The target is a DUF3848 domain-containing protein from Roseburia.

Target sequence: MTLNEKVHYEYERFYLDMMRTSKENIFAHSDEIEAKKMLKKAILNKIKNMNEDEVESLLVEDNLLESAYHFLKEARWDNEAESFHQIVSQWLAALLKTDEV

Starting binder sequence: SDEKLEEAYIEATYWRDKMADEPEEYTEEDVKSFVSLMDRILKYMKNPKFRKKIEKVVEKYKEMGLNSPEAIAEVGKLLIDVLLEYFVEQAQ

The predicted pose of the binder on its target:
């Protein structure tokens, strides 16, 4: 499984599981659905410039999309695109710094 | 269970996105893989109502000529819609 396929799978699994819940639950999580869609696109774009060691480090992570989303929430995202991309870059830098395999 | 259909659903979303984003990378192997996907969905779909809906989508693909990224993208979208409707109905 490539890193691209992993990230795609994580989003589509999340989406499918969400759509199976009640309409009320889906509406309550609309920000999460949109945020994860944006995160998927941003991560896929970042992968284009990664070396083999970085790819290997991310492949061993259990759920990249969930990790990125929690980081985004902790950073108090304000819906500005420039701020969003900076947060994604910070998340990747933090994740790759702690993974020294 | 529906695990195989769920995997096929996710594969269909991959085909939709690939043909929409990178149509120039279309190959003969892509056609064979997409046909295989449709065959697997028909094999796994035990609900007669939804199987008939899938059969209509397969017929539409054949009418579209089988050899275009536009056909795969459009038919992939139709497969996704039918499968998602099925999963939502099963969860009710």
């Amino acid at each position: 499984m490539t890193l691209n396929e992993k990230v795609h799978y994580e989003y589509e699994r999340f989406y499918l599981d969400m759509m199976r819940t009640s309409k009320e639950n889906i509406f309550a999580h609309s920000d999460e659905i949109e945020a994860k869609k944006m995160l998927k696109k941003a991560i896929l774009n970042k992968i284009k410039n990664m070396n083999e060691d970085e790819v290997e480090s991310l492949l061993v992570e259990d759920n990249l999309l969930e990790s990125a989303y929690h980081f985004l929430k902790e950073a108090r995202w304000d819906n500005e695109a420039e701020s969003f991309h900076q947060i994604v870059s910070q998340w990747l830098a933090a994740l790759l710094k702690t993974d020294e395999v | 269970s529906d695990e195989k259909l769920e995997e096929a659903y996710i594969e269909a979303t991959y085909w939709r996105d690939k043909m929409a984003d990178e149509p120039e990378e279309y190959t003969e192997e892509d056609v064979k893989s997409f046909v295989s996907l449709m065959d697997r969905i028909l094999k796994y779909m035990k609900n007669p109502k939804f199987r008939k809906k899938i059969e209509k989508v397969v017929e539409k693909y054949k009418e579209m000529g089988l050899n275009s990224p536009e056909a795969i993208a459009e038919v992939g979208k139709l497969l996704i819609d039918v499968l998602l409707e099925y999963f939502v109905e099963q969860a009710q």

All structures and binding outcomes described here were predicted by computation, and none was measured.

The first mutant made two replacements in helix 4 of the binder, L84F and A91N. Leu84 had rested against target Met19, and Ala91 against target Arg20. The pair was predicted to impair binding severely, so the starting design remained the parent sequence. No reliable complex emerged, leaving it unclear whether the bulkier ring or the polar amide was responsible.

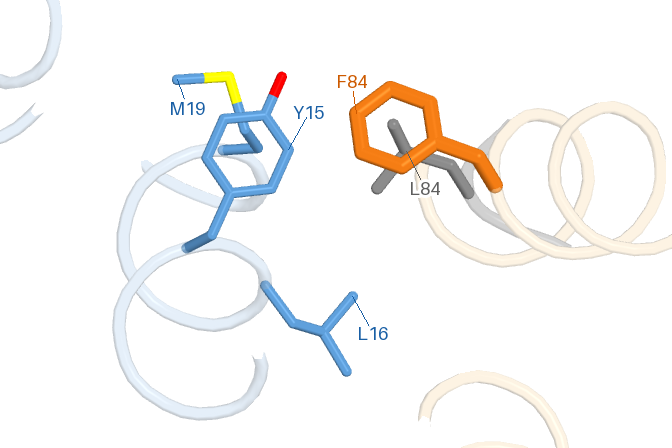
L84F beside target Tyr15, Leu16 and Met19, with the old side chain gray, the new one orange and target residues blue. Dashes in these pictures mark polar contacts in a single prediction; the description keeps to bonds found in a majority of the models.

Next came E6D and A91Y. Binder Glu6, in helix 1, had formed salt bridges with target Arg13 and Arg20 and touched target Leu16, while Ala91 met the same Arg20. This mutant was a poorer predicted binder. Asp6 kept both bridges but no longer packed against target Arg20, Tyr91 lay against that arginine, and Leu84 lost target Met19. Disturbed packing may explain the decline, since the charge pairs survived.

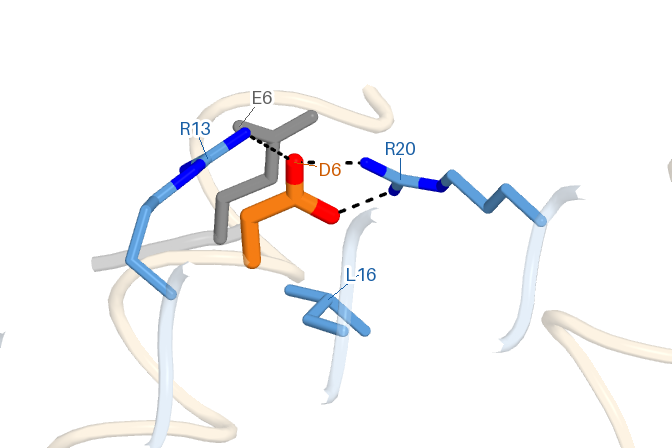
E6D with target Arg13, Leu16 and Arg20.

The third mutant combined E6K, Y14W, R16Q and F87Y. Besides the arginine bridges of Glu6, this involved binder Tyr14 grazing target His8, Arg16 pairing with target Glu12, and Phe87 lying on target Leu16. It came out far behind in the prediction and could not be placed reliably. Lysine facing two arginines could have been repelled, though the other replacements may have contributed.

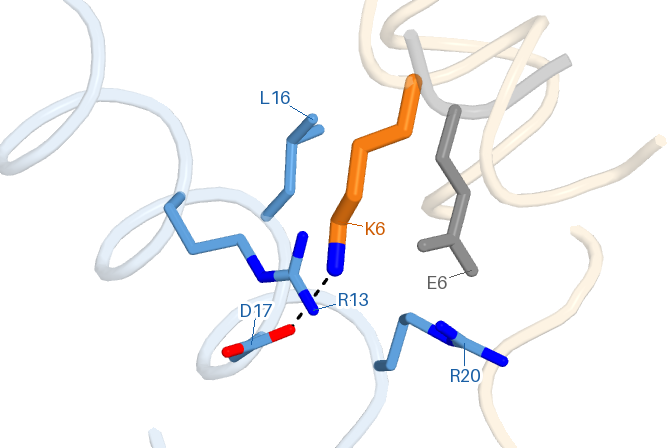
E6K with target Arg13, Leu16, Asp17 and Arg20.

Y9H, I10F, L84E and A91N were tried together. Binder Tyr9 had touched target Leu16, Ile10 had packed against target Tyr9 and Glu12, and Leu84 and Ala91 had met target Met19 and Arg20. The set was expected to reduce affinity greatly. With no trustworthy complex to inspect, a charge placed beside the nonpolar methionine was only one possible cause.

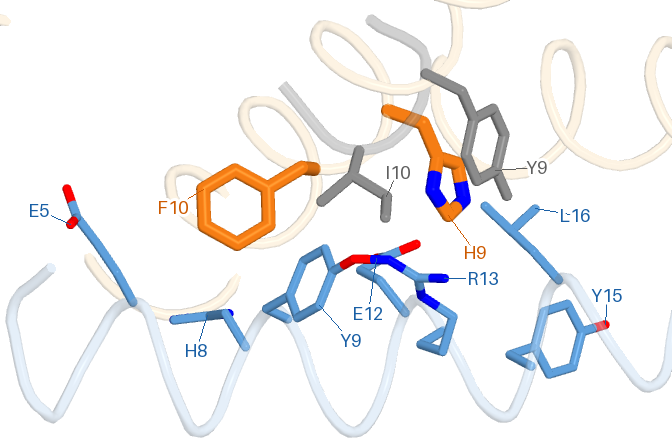
I10F and Y9H amid target His8, Tyr9, Glu12, Arg13 and Leu16.

Another mutant carried T13S, M38L, D39E and F87H. Binder Thr13 had hydrogen-bonded to target His8 and touched target Glu12, and Phe87 had covered target Leu16; Met38 and Asp39, in helix 2, had no lasting target contact. It was a much poorer predicted binder. Yet Ser13 and His87 kept their partners, Tyr14 reached target Glu5, and Asp17 hydrogen-bonded to target His8. Possible costs were a more polar ring against leucine and the approach of binder Arg16 to the like-charged target Lys40.

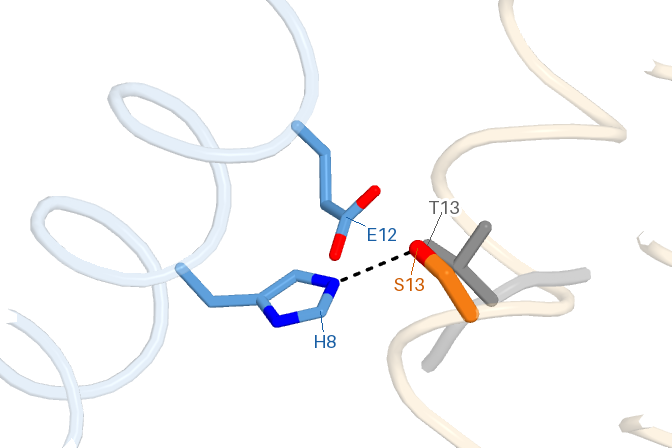
T13S beside target His8 and Glu12.

I10L, R16Q, D17P and F87Y followed. Binder Asp17 had bridged to target Lys40 while lying near target Glu12, the partner of binder Arg16. Ile10 had touched target Tyr9 and Glu12, and Phe87 target Leu16. The combination was predicted to be strongly deleterious. Leu10 and Tyr87 preserved the packing, but Gln16 and Pro17 made no persistent contact. Losing two salt bridges probably mattered, and proline may also have strained the helix, since it lacks a backbone amide hydrogen.

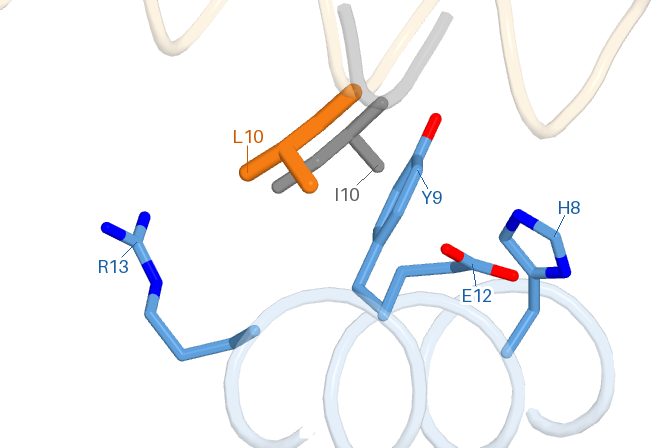
I10L with target His8, Tyr9, Glu12 and Arg13.

Y14N and F87E replaced two binder rings, one brushing target His8 and the other resting on target Leu16. This mutant fell far behind in the prediction, and its placement was uncertain. Glutamate would plausibly make a poor neighbor for leucine, because burying a charge costs it its surrounding water.

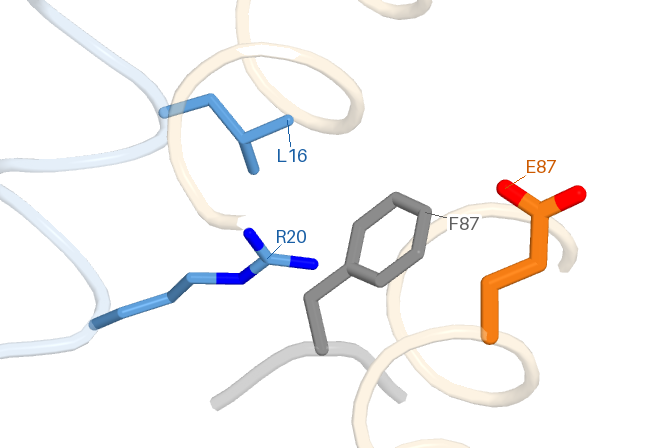
F87E laid onto the parent's pose, near target Leu16 and Arg20.

The next pair was E22N and F87L. Binder Glu22 sat in a loop without a regular target partner, and Phe87 lay on target Leu16. The mutant was a better predicted binder and became the parent sequence. Leu87 kept the leucine contact and added a backbone hydrogen bond to target Arg20. Binder Val88 now met target Met19, although Glu6 stopped packing against target Arg20. A smaller, still hydrophobic side chain may have let helix 4 settle more snugly, but E22N was not tested separately.

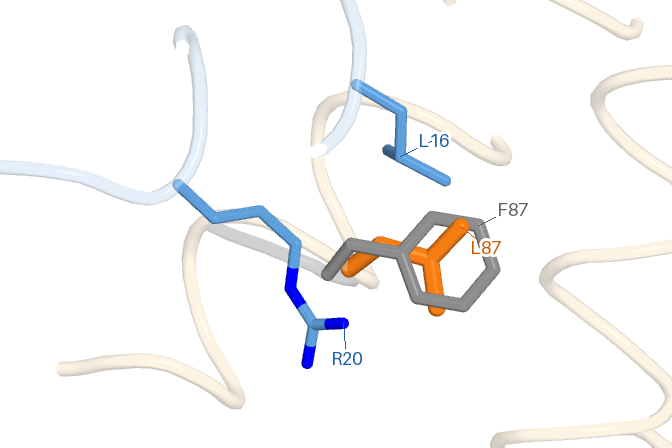
F87L beside target Leu16 and Arg20.

On this background came T13S, Y26F, M38I and the reversion L87F. Binder Thr13 had engaged target His8 and Glu12, and Leu87 target Leu16 and Arg20, whereas Tyr26 and Met38 lacked stable target contacts. Together they were predicted to impair binding greatly. Ser13 retained its contacts, but Phe87 lacked the backbone hydrogen bond and Ile10 lost a contact with target Arg13. The reversion was a reasonable suspect, as was serine's missing methyl group.

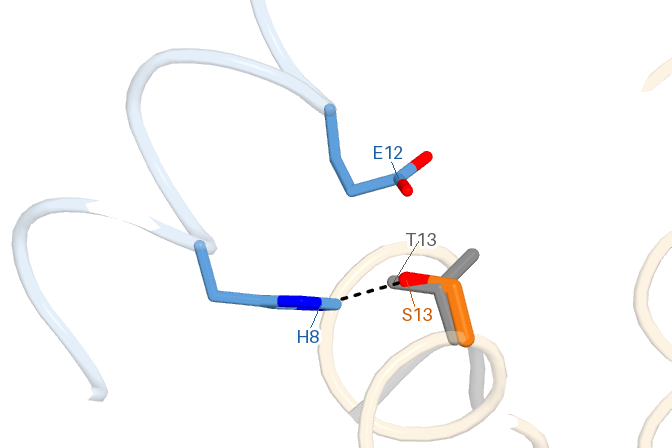
T13S with target His8 and Glu12.

K4P, S33A, M38I and I80A altered binder helices 1, 2 and 4, all at positions without sustained target contact. They were expected to enhance affinity, and all four were carried into the parent sequence. The new residues made no lasting contact either, but binder Tyr9 gained a hydrogen bond to target Glu12. An indirect adjustment of the helices was possible, though the contacts did not identify its source.

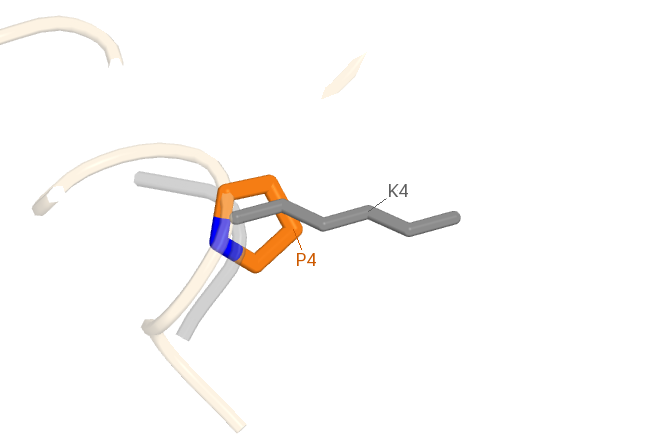
K4P, with no target residue near enough to be drawn.

Y14H and V88D were then introduced. By now binder Tyr14 lay against target Glu5 and His8, with a backbone hydrogen bond to the latter, and Val88 touched target Met19. The result was a far poorer predicted binder with no dependable docking arrangement. Aspartate may have spoiled the nonpolar contact, and the smaller ring may have covered less surface.

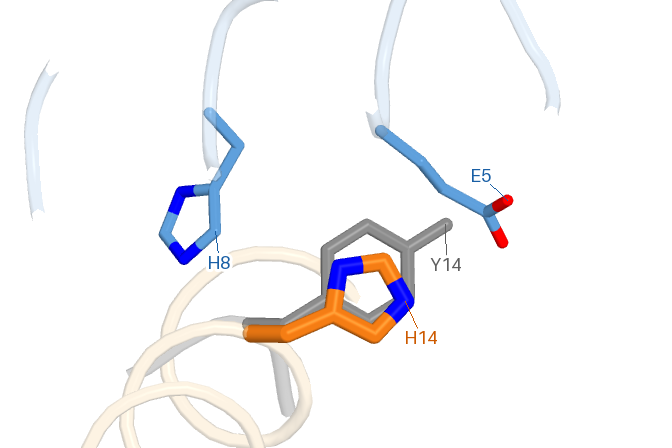
Y14H beside target Glu5 and His8.

E6V and Y14F changed the binder glutamate that bridged target Arg13 and Arg20 and the tyrosine over target Glu5 and His8. The pair was predicted to be neutral and was not kept. Phe14 reproduced the tyrosine's contacts, suggesting that the hydroxyl was dispensable. Val6 touched only target Leu16, but binder Asp2 and Glu3 picked up target Arg20 and Arg13, respectively, which probably compensated for the lost bridges.

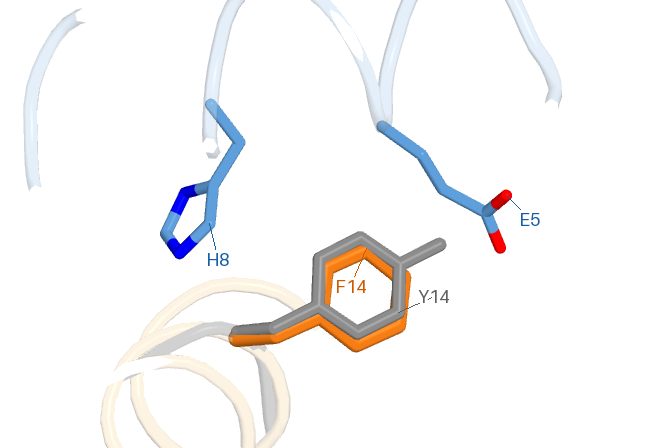
Y14F with target Glu5 and His8.

A further mutant contained Y9D, I10R, Y14M and L84M. Binder Tyr9 had contacted target Glu12 and Leu16; Ile10, target Tyr9, Glu12 and Arg13; and Tyr14, target Glu5 and His8. Leu84 only skimmed target Tyr15, Leu16 and Met19. Affinity was expected to drop sharply, and no credible complex was obtained. Replacing three packing residues in helix 1, two with charges, likely removed too much nonpolar surface.

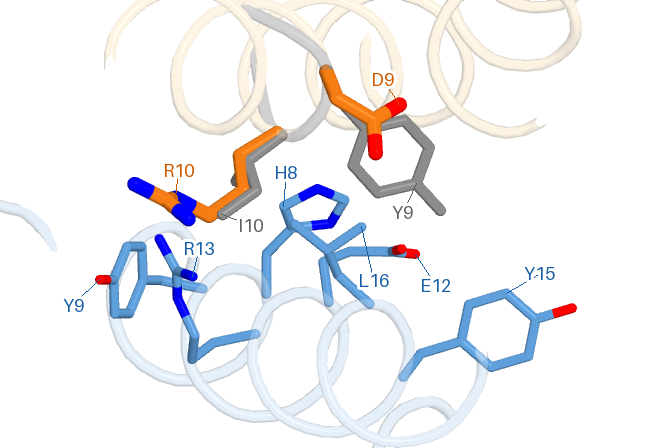
I10R and Y9D laid onto the parent's pose, near target Tyr9, Glu12, Arg13 and Leu16.

Y9W and Y14K exchanged the binder tyrosines that met target Glu12 and Leu16, and target Glu5 and His8, respectively. This mutant came out behind in the prediction. Trp9 touched both partners without the hydrogen bond, Lys14 bridged to target Glu5, and Leu84 gained packing. However, the backbone bond to target His8 disappeared, Glu6 lost target Leu16 and Arg20, and Ile10 lost target Arg13. The new salt bridge apparently could not offset these scattered losses.

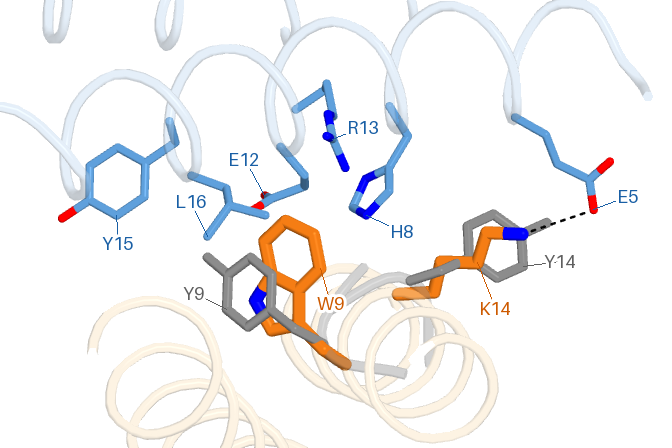
Y9W and Y14K with target Glu5, His8, Glu12 and Leu16.

Y9M was next paired with D17Y. Binder Tyr9 had hydrogen-bonded to target Glu12 and touched target Leu16, while Asp17 had paired with target Lys40. The replacements were predicted to be highly deleterious. The binder's position was unresolved, but neither new side chain was suited to reproducing the old polar interaction, which offered a likely explanation.

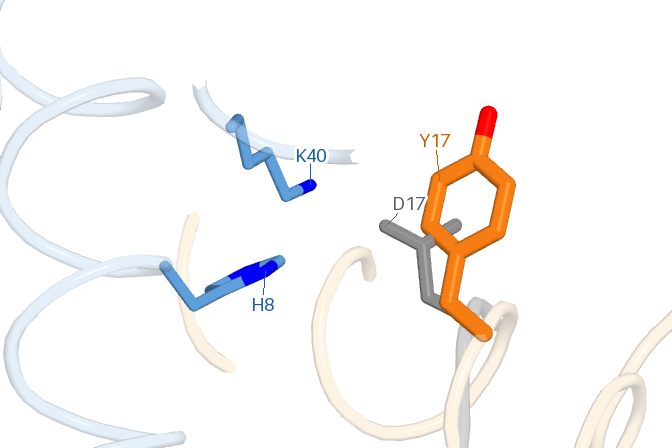
D17Y laid onto the parent's pose, near target His8 and Lys40.

Y14R, R16A, D17R and A91G came as a set. Binder Tyr14 had covered target Glu5 and His8, Arg16 and Asp17 had bridged to target Glu12 and Lys40, and Ala91 had touched target Arg20. A much poorer predicted binder resulted, without a convincing bound structure. Both charge pairs were presumably broken, and Arg17 may have repelled target Lys40.

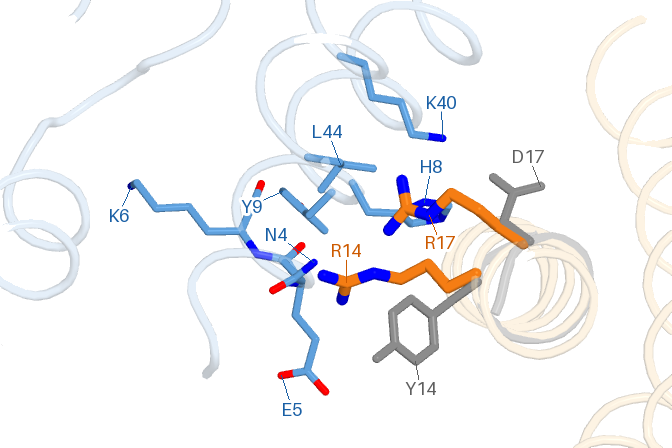
Y14R and D17R laid onto the parent's pose, near target Glu5, His8, Tyr9 and Lys40.

Another combination was I10V, Y14F, D17Y and Q92D. Binder Ile10 had spanned target Tyr9, Glu12 and Arg13; Tyr14 had met target Glu5 and His8; Asp17 had bridged to target Lys40; and Gln92 had grazed target Arg20 and Thr21. It ended far behind in the prediction. Phe14 kept its contacts, but Val10 missed target Arg13 and Asp92 had no stable partner. Tyr17 leaned on target His8, and the bridges from binder positions 16 and 17 both vanished, plausibly the main cost.

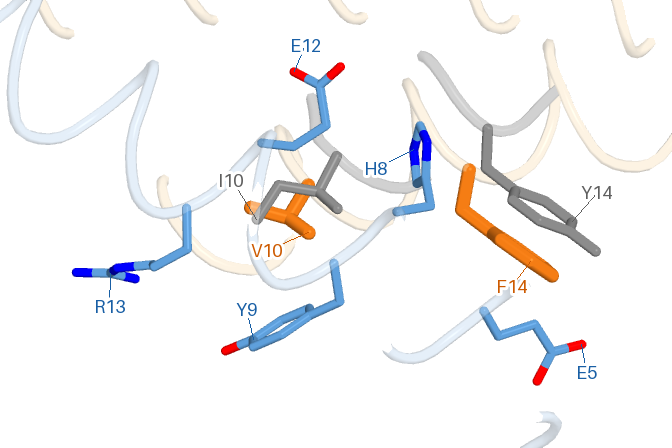
I10V and Y14F with target Glu5, His8, Tyr9, Glu12 and Arg13.

E6R, I10E, T13V and A91R were also combined. Binder Glu6 had paired with target Arg13 and Arg20, Ile10 had packed around target Tyr9, Thr13 had hydrogen-bonded to target His8, and Ala91 had adjoined target Arg20. These replacements were expected to reduce affinity greatly and gave no well-defined complex. Added arginines facing arginines probably caused repulsion, and valine had no hydroxyl to offer the histidine.

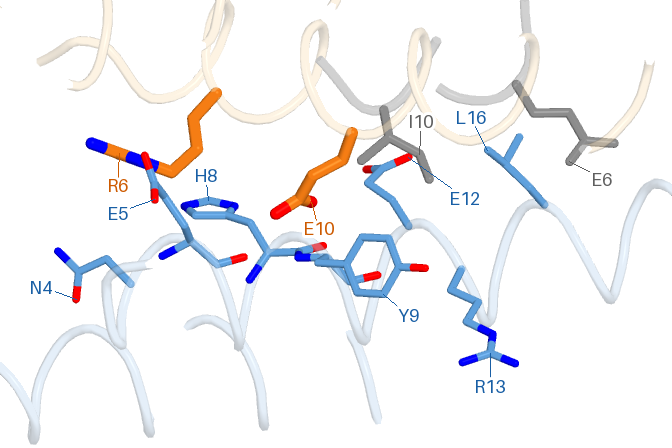
I10E and E6R with target Tyr9, Glu12, Arg13 and Leu16.

The reversions P4K and L87F were joined with E6I and L84V. Binder Pro4 had no regular target contact, Glu6 held the two target arginines, Leu84 made only glancing contacts, and Leu87 engaged target Leu16 and Arg20. The mutant was predicted to impair binding severely. Val84 reached target Met19, but Ile6 made no salt bridges, Phe87 lacked the backbone bond, and Ile10 lost target Glu12 and Arg13. Unlike with E6V, no neighboring acids took over the arginines, which may have contributed.

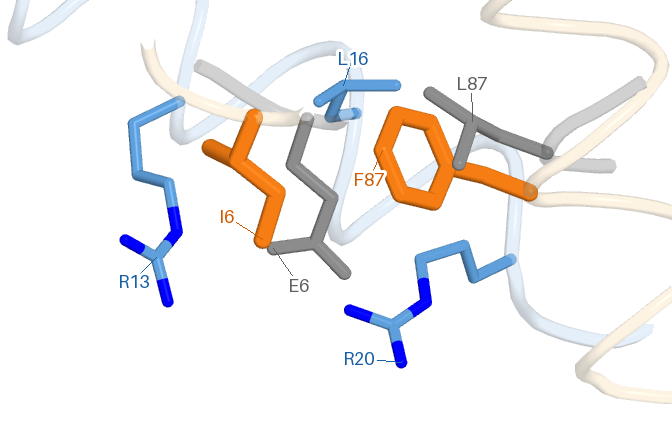
E6I and L87F with target Arg13, Leu16 and Arg20.

The best design carried K4P, E22N, S33A, M38I, I80A and F87L. It was a far better predicted binder than the starting design, and its interface was modelled with confidence.

Final binder sequence: SDEPLEEAYIEATYWRDKMADNPEEYTEEDVKAFVSLIDRILKYMKNPKFRKKIEKVVEKYKEMGLNSPEAIAEVGKLLADVLLEYLVEQAQ

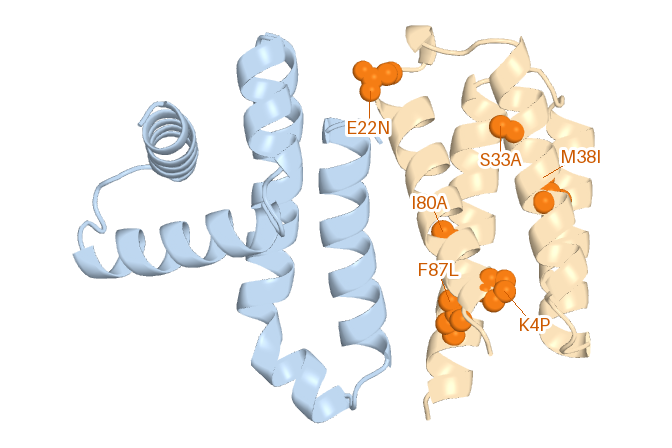
The whole final complex, with the target pale blue, the binder pale orange and side chains that differ from the start as orange spheres.

Overall, the predictions favored a binder whose helix 1 combined packing with complementary charge. Binder Tyr9 supplied a ring for target Leu16 and a hydrogen bond to target Glu12, Ile10 a branched hydrophobe against target Tyr9, Glu12 and Arg13, and Thr13 a hydroxyl for target His8. Position 14 suited tyrosine or phenylalanine over target Glu5 and His8. Binder Arg16 and Asp17 matched target Glu12 and Lys40, while target Arg13 and Arg20 were best served by acids, at binder position 6 or nearby.

On helix 4, the predictions favored modest nonpolar side chains: Leu87 on target Leu16, Val88 on target Met19 and Ala91 on target Arg20. They disfavored charges at these packing sites, aromatic rings at binder position 87, positive residues facing the target arginines, and loss of the salt bridges at binder positions 16 and 17. Because every mutant carried several replacements, each of these single-position preferences remains an inference.